Scientist: Which surface does this nanobody cover on its target, an FeS cluster biogenesis domain-containing protein from Bacillaceae?

The target sequence is: MKLEISQEAAQWYKEELELQANQSLRLFVRYGGVGGLQPGFSLAVKPEQPKEPLTQTSKEEITFYIEEEDSWYFDGHDLTVKYDASLDEPSFDYNETA

The starting nanobody is: QVKLEESGGGLVQAGGSLRLSCAASGSSTSFLKAGWFRQAPGKEREFVADILFFDGSTYYADSVKGRFTIYRDNYKNTVYLQMNSLKPEDTAVYYCNADSERPYVSYWGQGTQVTVSS

This is the structural model for those sequences.
């Protein structure tokens, strides 16, 4: 699976969480929420150091990553993290890998 | 920006009680749930309790069941942890955690120290 993040979304998380350069931000699977890829689960974001990253990307000097233990959630999809200017917040797009 | 601020920690004798508070600011977000974790020196952070905002369901770690109660103020962005019958092994830094629906963030407070003396 592939993880992409727009510069605007990365900047939003950096400012919201007051991250310093070279910090890492994990996208992780949580119980609950709506609009997730699989029923009963959704993604959330938290500062955390990588242990066994499945995939990662860097923007705004922040490393964004997904851990191997969460790979089951994506089941043939890639993730693009975009910025929704009308709501002034990030959004998640799940796209089939092919 | 959402910020979580814990309060109510301190030093207490074994068998005593404390109430922790967690206040959220930056009110533009909807939360799915909030809860408490704790970390003692040299140990990993562990789950203590949480409450789901949808229906008010509560969940507790086995080590605190019957002694701790989590609840929220329906009119404020505040979650409380009532801690009764405290034991020395409850000594830790207690962290508030709240998960937003959007913008998909798991927020954490700075922590409040709870010390239970024997």
């Amino acid at each position: 699976m592939k993880l992409e993040i727009s510069q605007e979304a990365a900047q939003w998380y950096k400012e919201e969480l007051e991250l310093q350069a070279n910090q890492s931000l994990r996208l992780f699977v949580r119980y609950g929420g709506v609009g997730g890829l699989q029923p009963g689960f959704s993604l959330a974001v938290k500062p955390e150091q990588p242990k066994e990253p499945l995939t990662q990307t860097s923007k705004e000097e922040i490393t964004f990553y997904i851990e191997e233990e969460d790979s089951w959630y994506f089941d043939g999809h890639d993730l693009t993290v975009k910025y929704d200017a009308s709501l002034d917040e990030p959004s998640f797009d799940y796209n089939e890998t092919a | 920006q959402v910020k979580l601020e814990e309060s109510g920690g301190g030093l207490v004798q074994a068998g005593g009680s404390l109430r922790l508070s967690c206040a959220a600011s930056g009110s533009s977000t909807s939360f799915l749930k909030a809860g408490w974790f704790r970390q003692a020196p040299g140990k990993e952070r562990e789950f203590v309790a949480d409450i789901l905002f949808f229906d008010g369901s509560t969940y507790y770690a086995d080590s605190v069941k019957g002694r701790f109660t989590i609840y929220r103020d329906n009119y404020k962005n505040t979650v409380y942890l009532q801690m009764n019958s405290l034991k020395p092994e409850d000594t830790a830094v207690y962290y508030c955690n709240a998960d937003s629906e959007r913008p998909y963030v798991s927020y954490w407070g700075q922590g409040t120290q709870v010390t239970v003396s024997s």

Colleague: It covers a helix and the neighboring strands and loops, mostly with CDR3, whose backbone pairs with a target strand at Val45. All structures and rankings here are computer predictions of how the proteins meet, not measurements. Numbering is sequential along each chain, without an antibody scheme. Each nanobody mutant is compared with the parent sequence, the best design so far.

Scientist: What happens with Phe31Tyr in CDR1, plus Arg102Thr and Pro103Ile in CDR3?

Colleague: That mutant ranks far lower, with no reliable placement on the target. In the parent sequence, Arg102 forms a salt bridge with target Glu89, while Pro103 rests against target Trp12 and Glu89. Phe31 has no steady contact, so the lost charge and altered loop shape are the likelier causes.

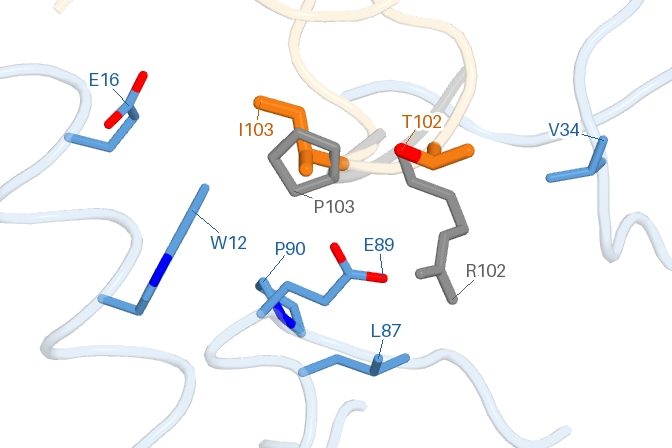
Pro103Ile and Arg102Thr near target Trp12 and Glu89, with old side chains gray, new ones orange and target residues blue. Here and below, any dashes link polar atoms that lie close in one sampled model; the description keeps to bonds found in a majority of the models.

Scientist: And Asp99Asn, Glu101Met and Val105Asn, all in CDR3?

Colleague: It also ranks far lower, and its contacts are uncertain. Val105 normally nestles against target Trp12, Tyr13 and Leu17, a hydrophobic patch that probably suits polar asparagine poorly. The other mutations remove negative charges near target Arg30.

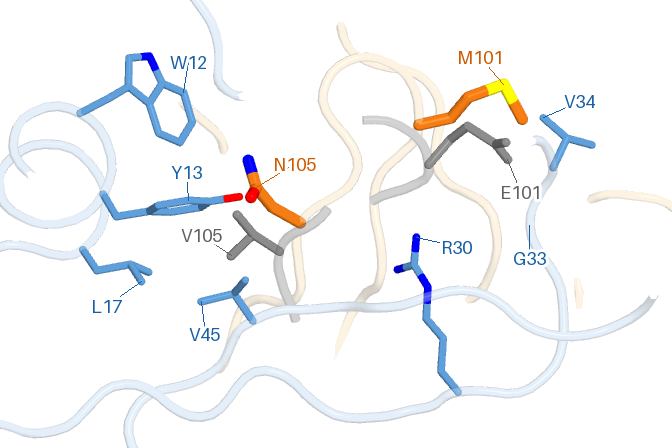
Val105Asn and Glu101Met overlaid on the parent's pose, near target Trp12, Tyr13, Leu17 and Arg30.

Scientist: What about aromatic rings in CDR3, with Ser100Trp and Ser106Tyr?

Colleague: The pair ranks far lower. The backbones of Ser100 and Ser106 hydrogen-bond to target Arg30 and Val45 respectively, and Ser106 touches target Phe28. Large rings may crowd this close approach, though there is no dependable pose to confirm it.

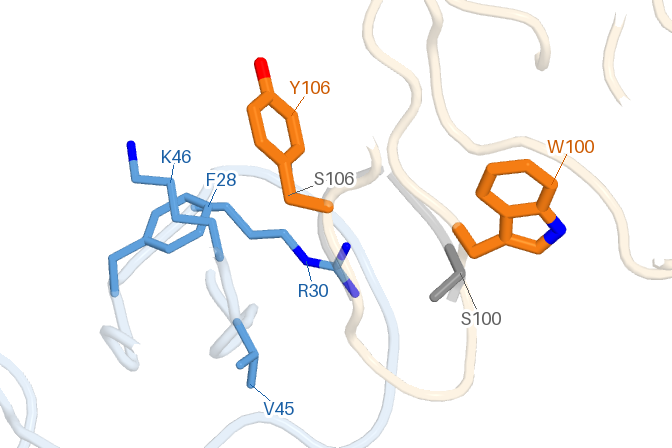
Ser106Tyr and Ser100Trp beside target Phe28, Arg30 and Val45.

Scientist: How does Ser100Asp with Pro103Leu fare?

Colleague: It ranks lower. Asp100 keeps the backbone bond to target Arg30, and Leu103 still touches target Trp12 and Glu89, but its backbone bond to target Tyr13 disappears. Proline's ring may shape the loop in a way leucine cannot.

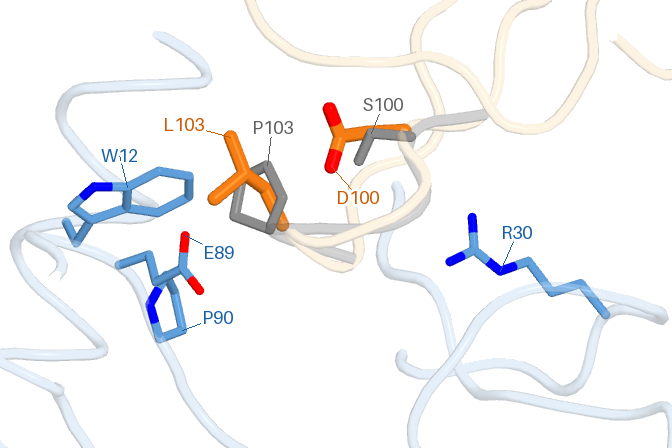
Pro103Leu and Ser100Asp with target Trp12, Arg30 and Glu89.

Scientist: And Glu101Ser with Ser106Leu?

Colleague: This one ranks lower, with its placement unresolved. Glu101 bonds to target Arg30 through its backbone, which serine could also do, though without the negative charge. Leucine may be too bulky where Ser106 pairs with target Val45.

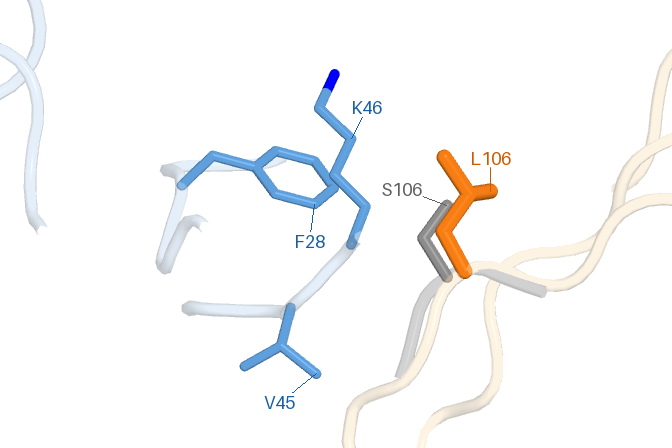
Ser106Leu beside target Phe28, Val45 and Lys46.

Scientist: What do Ser106Lys and Tyr107His do at the end of CDR3?

Colleague: They rank far lower, leaving no trustworthy pose. Tyr107 hydrogen-bonds to target Glu16 and lies against it and Leu17, contacts that the shorter histidine may not reproduce. Lysine at 106 could also be repelled by target Lys46.

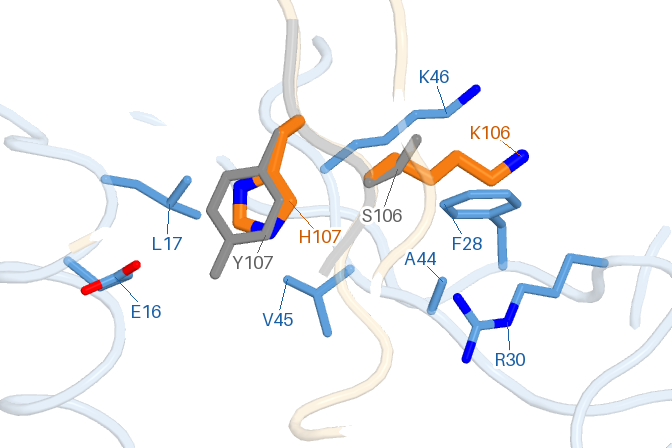
Ser106Lys and Tyr107His overlaid on the parent's pose, near target Glu16, Leu17, Phe28 and Lys46.

Scientist: How about Pro103Val with Tyr104Asn?

Colleague: The mutant ranks lower. It replaces both the proline against target Trp12 and the aromatic ring against target Phe92. Its new contacts are uncertain, so the two effects cannot be separated.

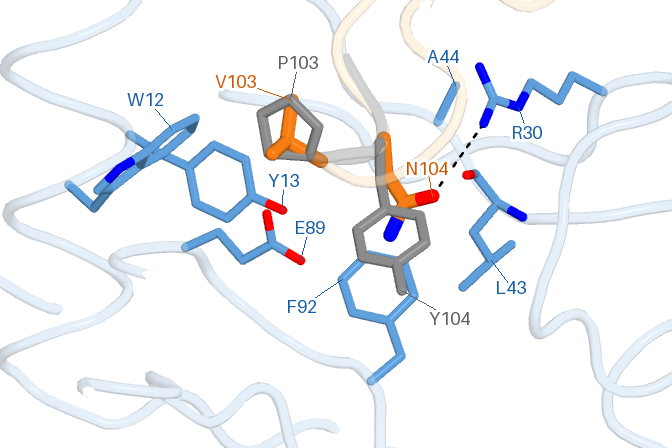
Tyr104Asn and Pro103Val near target Trp12, Leu43 and Phe92.

Scientist: And Leu52Trp in CDR2, with Ser100Gly and Tyr104Asn?

Colleague: This ranks higher and becomes the parent sequence. Leu52 has no steady contact, whereas the larger Trp52 reaches target Tyr31. Asn104 keeps the contacts with target Val45 and Phe92, and its amide adds a hydrogen bond to the backbone of target Leu43. Gly100 retains the backbone bond to target Arg30, although Pro103 loses its contacts with target Tyr13 and Glu89. No mutation earns sole credit, but asparagine is tolerated here, which casts suspicion on Pro103Val in the previous mutant.

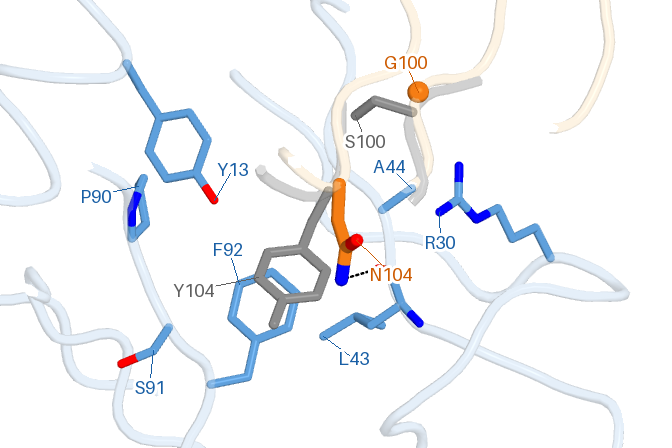
Tyr104Asn and Ser100Gly near target Arg30, Leu43 and Phe92.

Scientist: What comes of Thr29Val in CDR1 with Asp99Glu?

Colleague: The pair ranks higher, and both carry forward. Asp99 only grazes target Arg30, but glutamate, one carbon longer, forms a salt bridge with it. That reach probably explains the gain, since neither threonine nor valine at 29 makes steady contact.

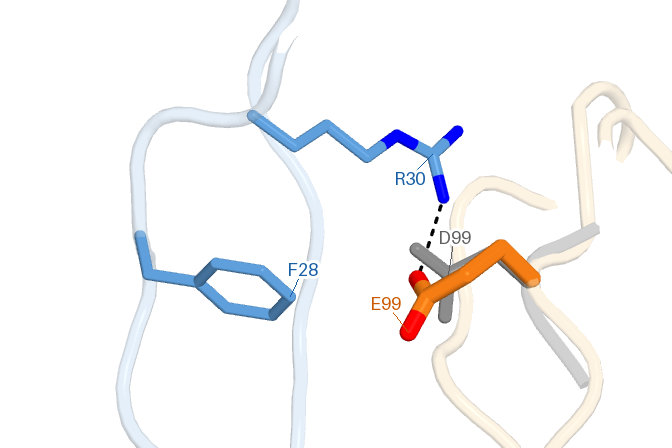
Asp99Glu beside target Phe28 and Arg30.

Scientist: And Gly100Ile with Ser106Asp?

Colleague: It ranks lower. Both positions keep their backbone bonds, and Asp106 touches target Lys46 as well as Phe28. However, Glu99 loses its salt bridge to target Arg30, which may outweigh that contact and the hydrogen bonds gained elsewhere.

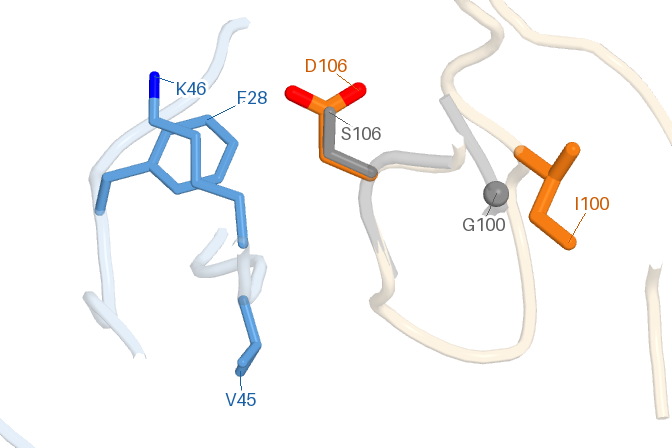
Ser106Asp and Gly100Ile with target Phe28, Val45 and Lys46.

Scientist: Where do Leu32Pro in CDR1, Asn104Met and Tyr107Ile land?

Colleague: Far lower in the ranking, without a convincing pose. Leu32 lies against target Arg30 and Gly33, and proline may distort its loop. Methionine cannot make Asn104's side-chain bond to target Leu43, nor isoleucine Tyr107's to target Glu16.

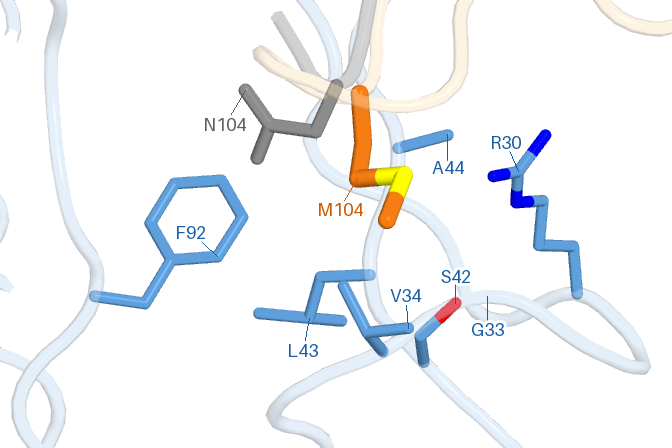
Asn104Met near target Leu43, Ala44 and Phe92.

Scientist: What about Trp52Phe with Tyr107Gly?

Colleague: That ranks far lower, and its position on the target is unclear. Glycine removes the whole side chain that meets target Glu16, while phenylalanine offers target Tyr31 a smaller ring. Either loss could contribute.

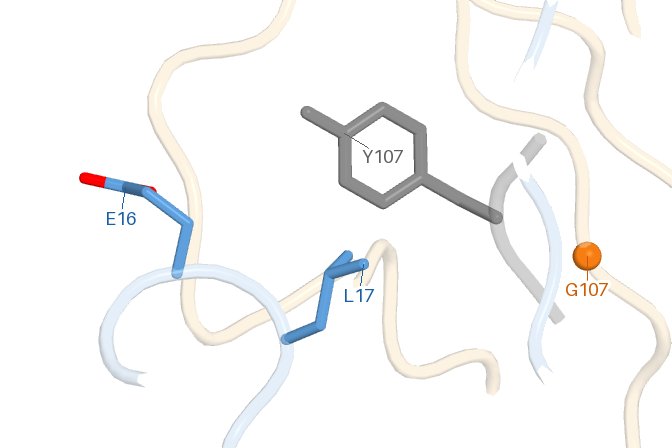
Tyr107Gly beside target Glu16 and Leu17.

Scientist: And Leu32Phe with Gly100Ser?

Colleague: This mutant ranks higher and is the new parent sequence. Phe32 keeps leucine's contacts with target Arg30 and Gly33 and adds target Gly32, which Trp52 now touches too. Glycines leave the backbone exposed, plausibly suiting a flat ring. The restored Ser100 keeps the backbone bond to target Arg30. Elsewhere, framework Glu44 gains a salt bridge to target Lys51 and Val105 loses touch with target Leu17, so the effect may extend beyond the ring.

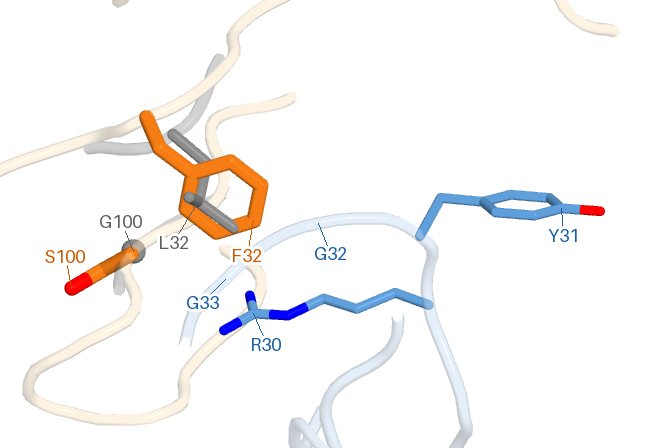
Leu32Phe and Gly100Ser near target Arg30, Tyr31, Gly32 and Gly33.

Scientist: How does Gly56Asp in CDR2 do with Tyr107Trp?

Colleague: It ranks lower. Position 56 has no steady contact either way. Trp107 still meets target Leu17 but loses both the packing and the hydrogen bond with target Glu16, suggesting that an aromatic ring alone is insufficient. Val105 also leaves target Trp12, and new hydrogen bonds to target Arg30 apparently do not compensate.

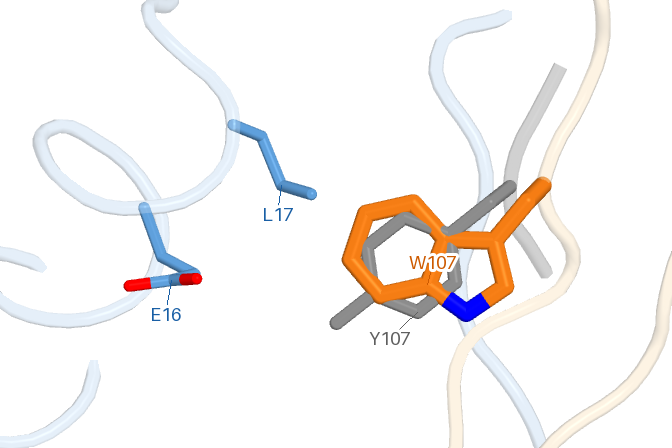
Tyr107Trp beside target Glu16 and Leu17.

Scientist: And Phe31Tyr, Pro103Ile and Tyr107Trp together?

Colleague: They rank far lower, with no clear arrangement on the target. Phe31 has no steady contact to lose, but Pro103 and Tyr107 both meet the target helix, at Trp12 and at Glu16 and Leu17. Disturbing both may loosen that hold.

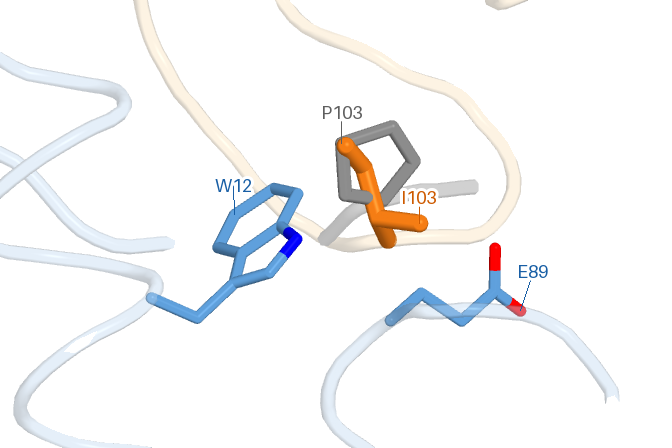
Pro103Ile near target Trp12 and Glu89.

Scientist: What happens with Phe32Leu and Pro103Gly?

Colleague: The result ranks lower. Leu32 only brushes target Arg30 and Gly33, and Glu44 loses its salt bridge. Gly103 trades packing against target Trp12 for backbone bonds to target Tyr13 and Glu89, while Arg102 picks up target Trp12 and Asp88. Reduced CDR1 packing and a more flexible CDR3 may cost more than those contacts return.

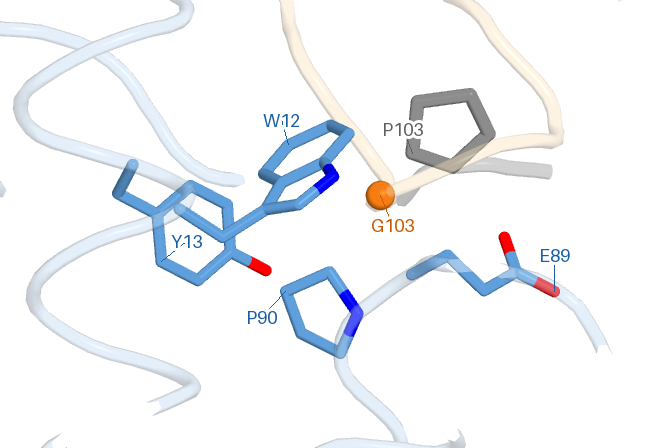
Pro103Gly near target Trp12, Tyr13 and Glu89.

Scientist: And Pro103Leu with Tyr107Leu?

Colleague: It ranks far lower, and its contacts cannot be read with confidence. Leucine is hydrophobic, but supplies neither proline's constraint beside target Trp12 nor tyrosine's hydrogen bond to target Glu16, which may explain the drop.

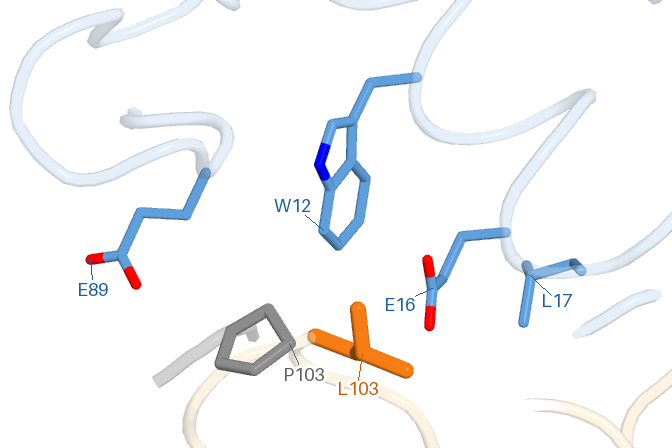
Pro103Leu with target Trp12, Glu16, Leu17 and Glu89.

Scientist: Which design is best overall?

Colleague: The one carrying Thr29Val, Leu32Phe, Leu52Trp, Asp99Glu and Tyr104Asn. It ranks far higher than the start, with a confidently predicted interface.

Its sequence is: QVKLEESGGGLVQAGGSLRLSCAASGSSVSFFKAGWFRQAPGKEREFVADIWFFDGSTYYADSVKGRFTIYRDNYKNTVYLQMNSLKPEDTAVYYCNAESERPNVSYWGQGTQVTVSS

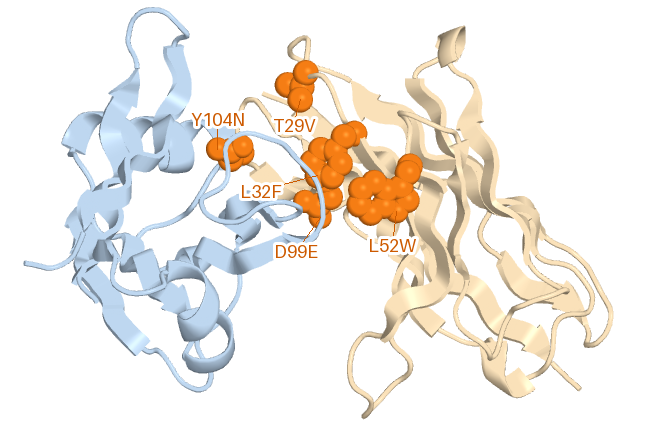
The final complex, with the target pale blue, the nanobody pale orange and side chains that differ from the start as orange spheres.

Scientist: So what does this target want from a binder?

Colleague: The predictions favor a CDR3 that pairs its backbone with target Val45 through positions 104 and 106, with asparagine or tyrosine at 104 and a small serine at 106. Along the target helix, they favor rigid Pro103 and hydrophobic Val105 against target Trp12, and Tyr107 hydrogen-bonding to target Glu16. They also favor an acid at 99 long enough to reach target Arg30, and aromatic rings at 32 and 52 over the target stretch from Arg30 to Gly33. Framework Lys3 and Glu44 add salt bridges to target Glu18 and Lys51.

Because the mutations come in groups, each preference is an inference. Still, the predictions argue against replacing Pro103 or Tyr107, making 105 polar, or putting bulky or charged side chains at 100 or 106.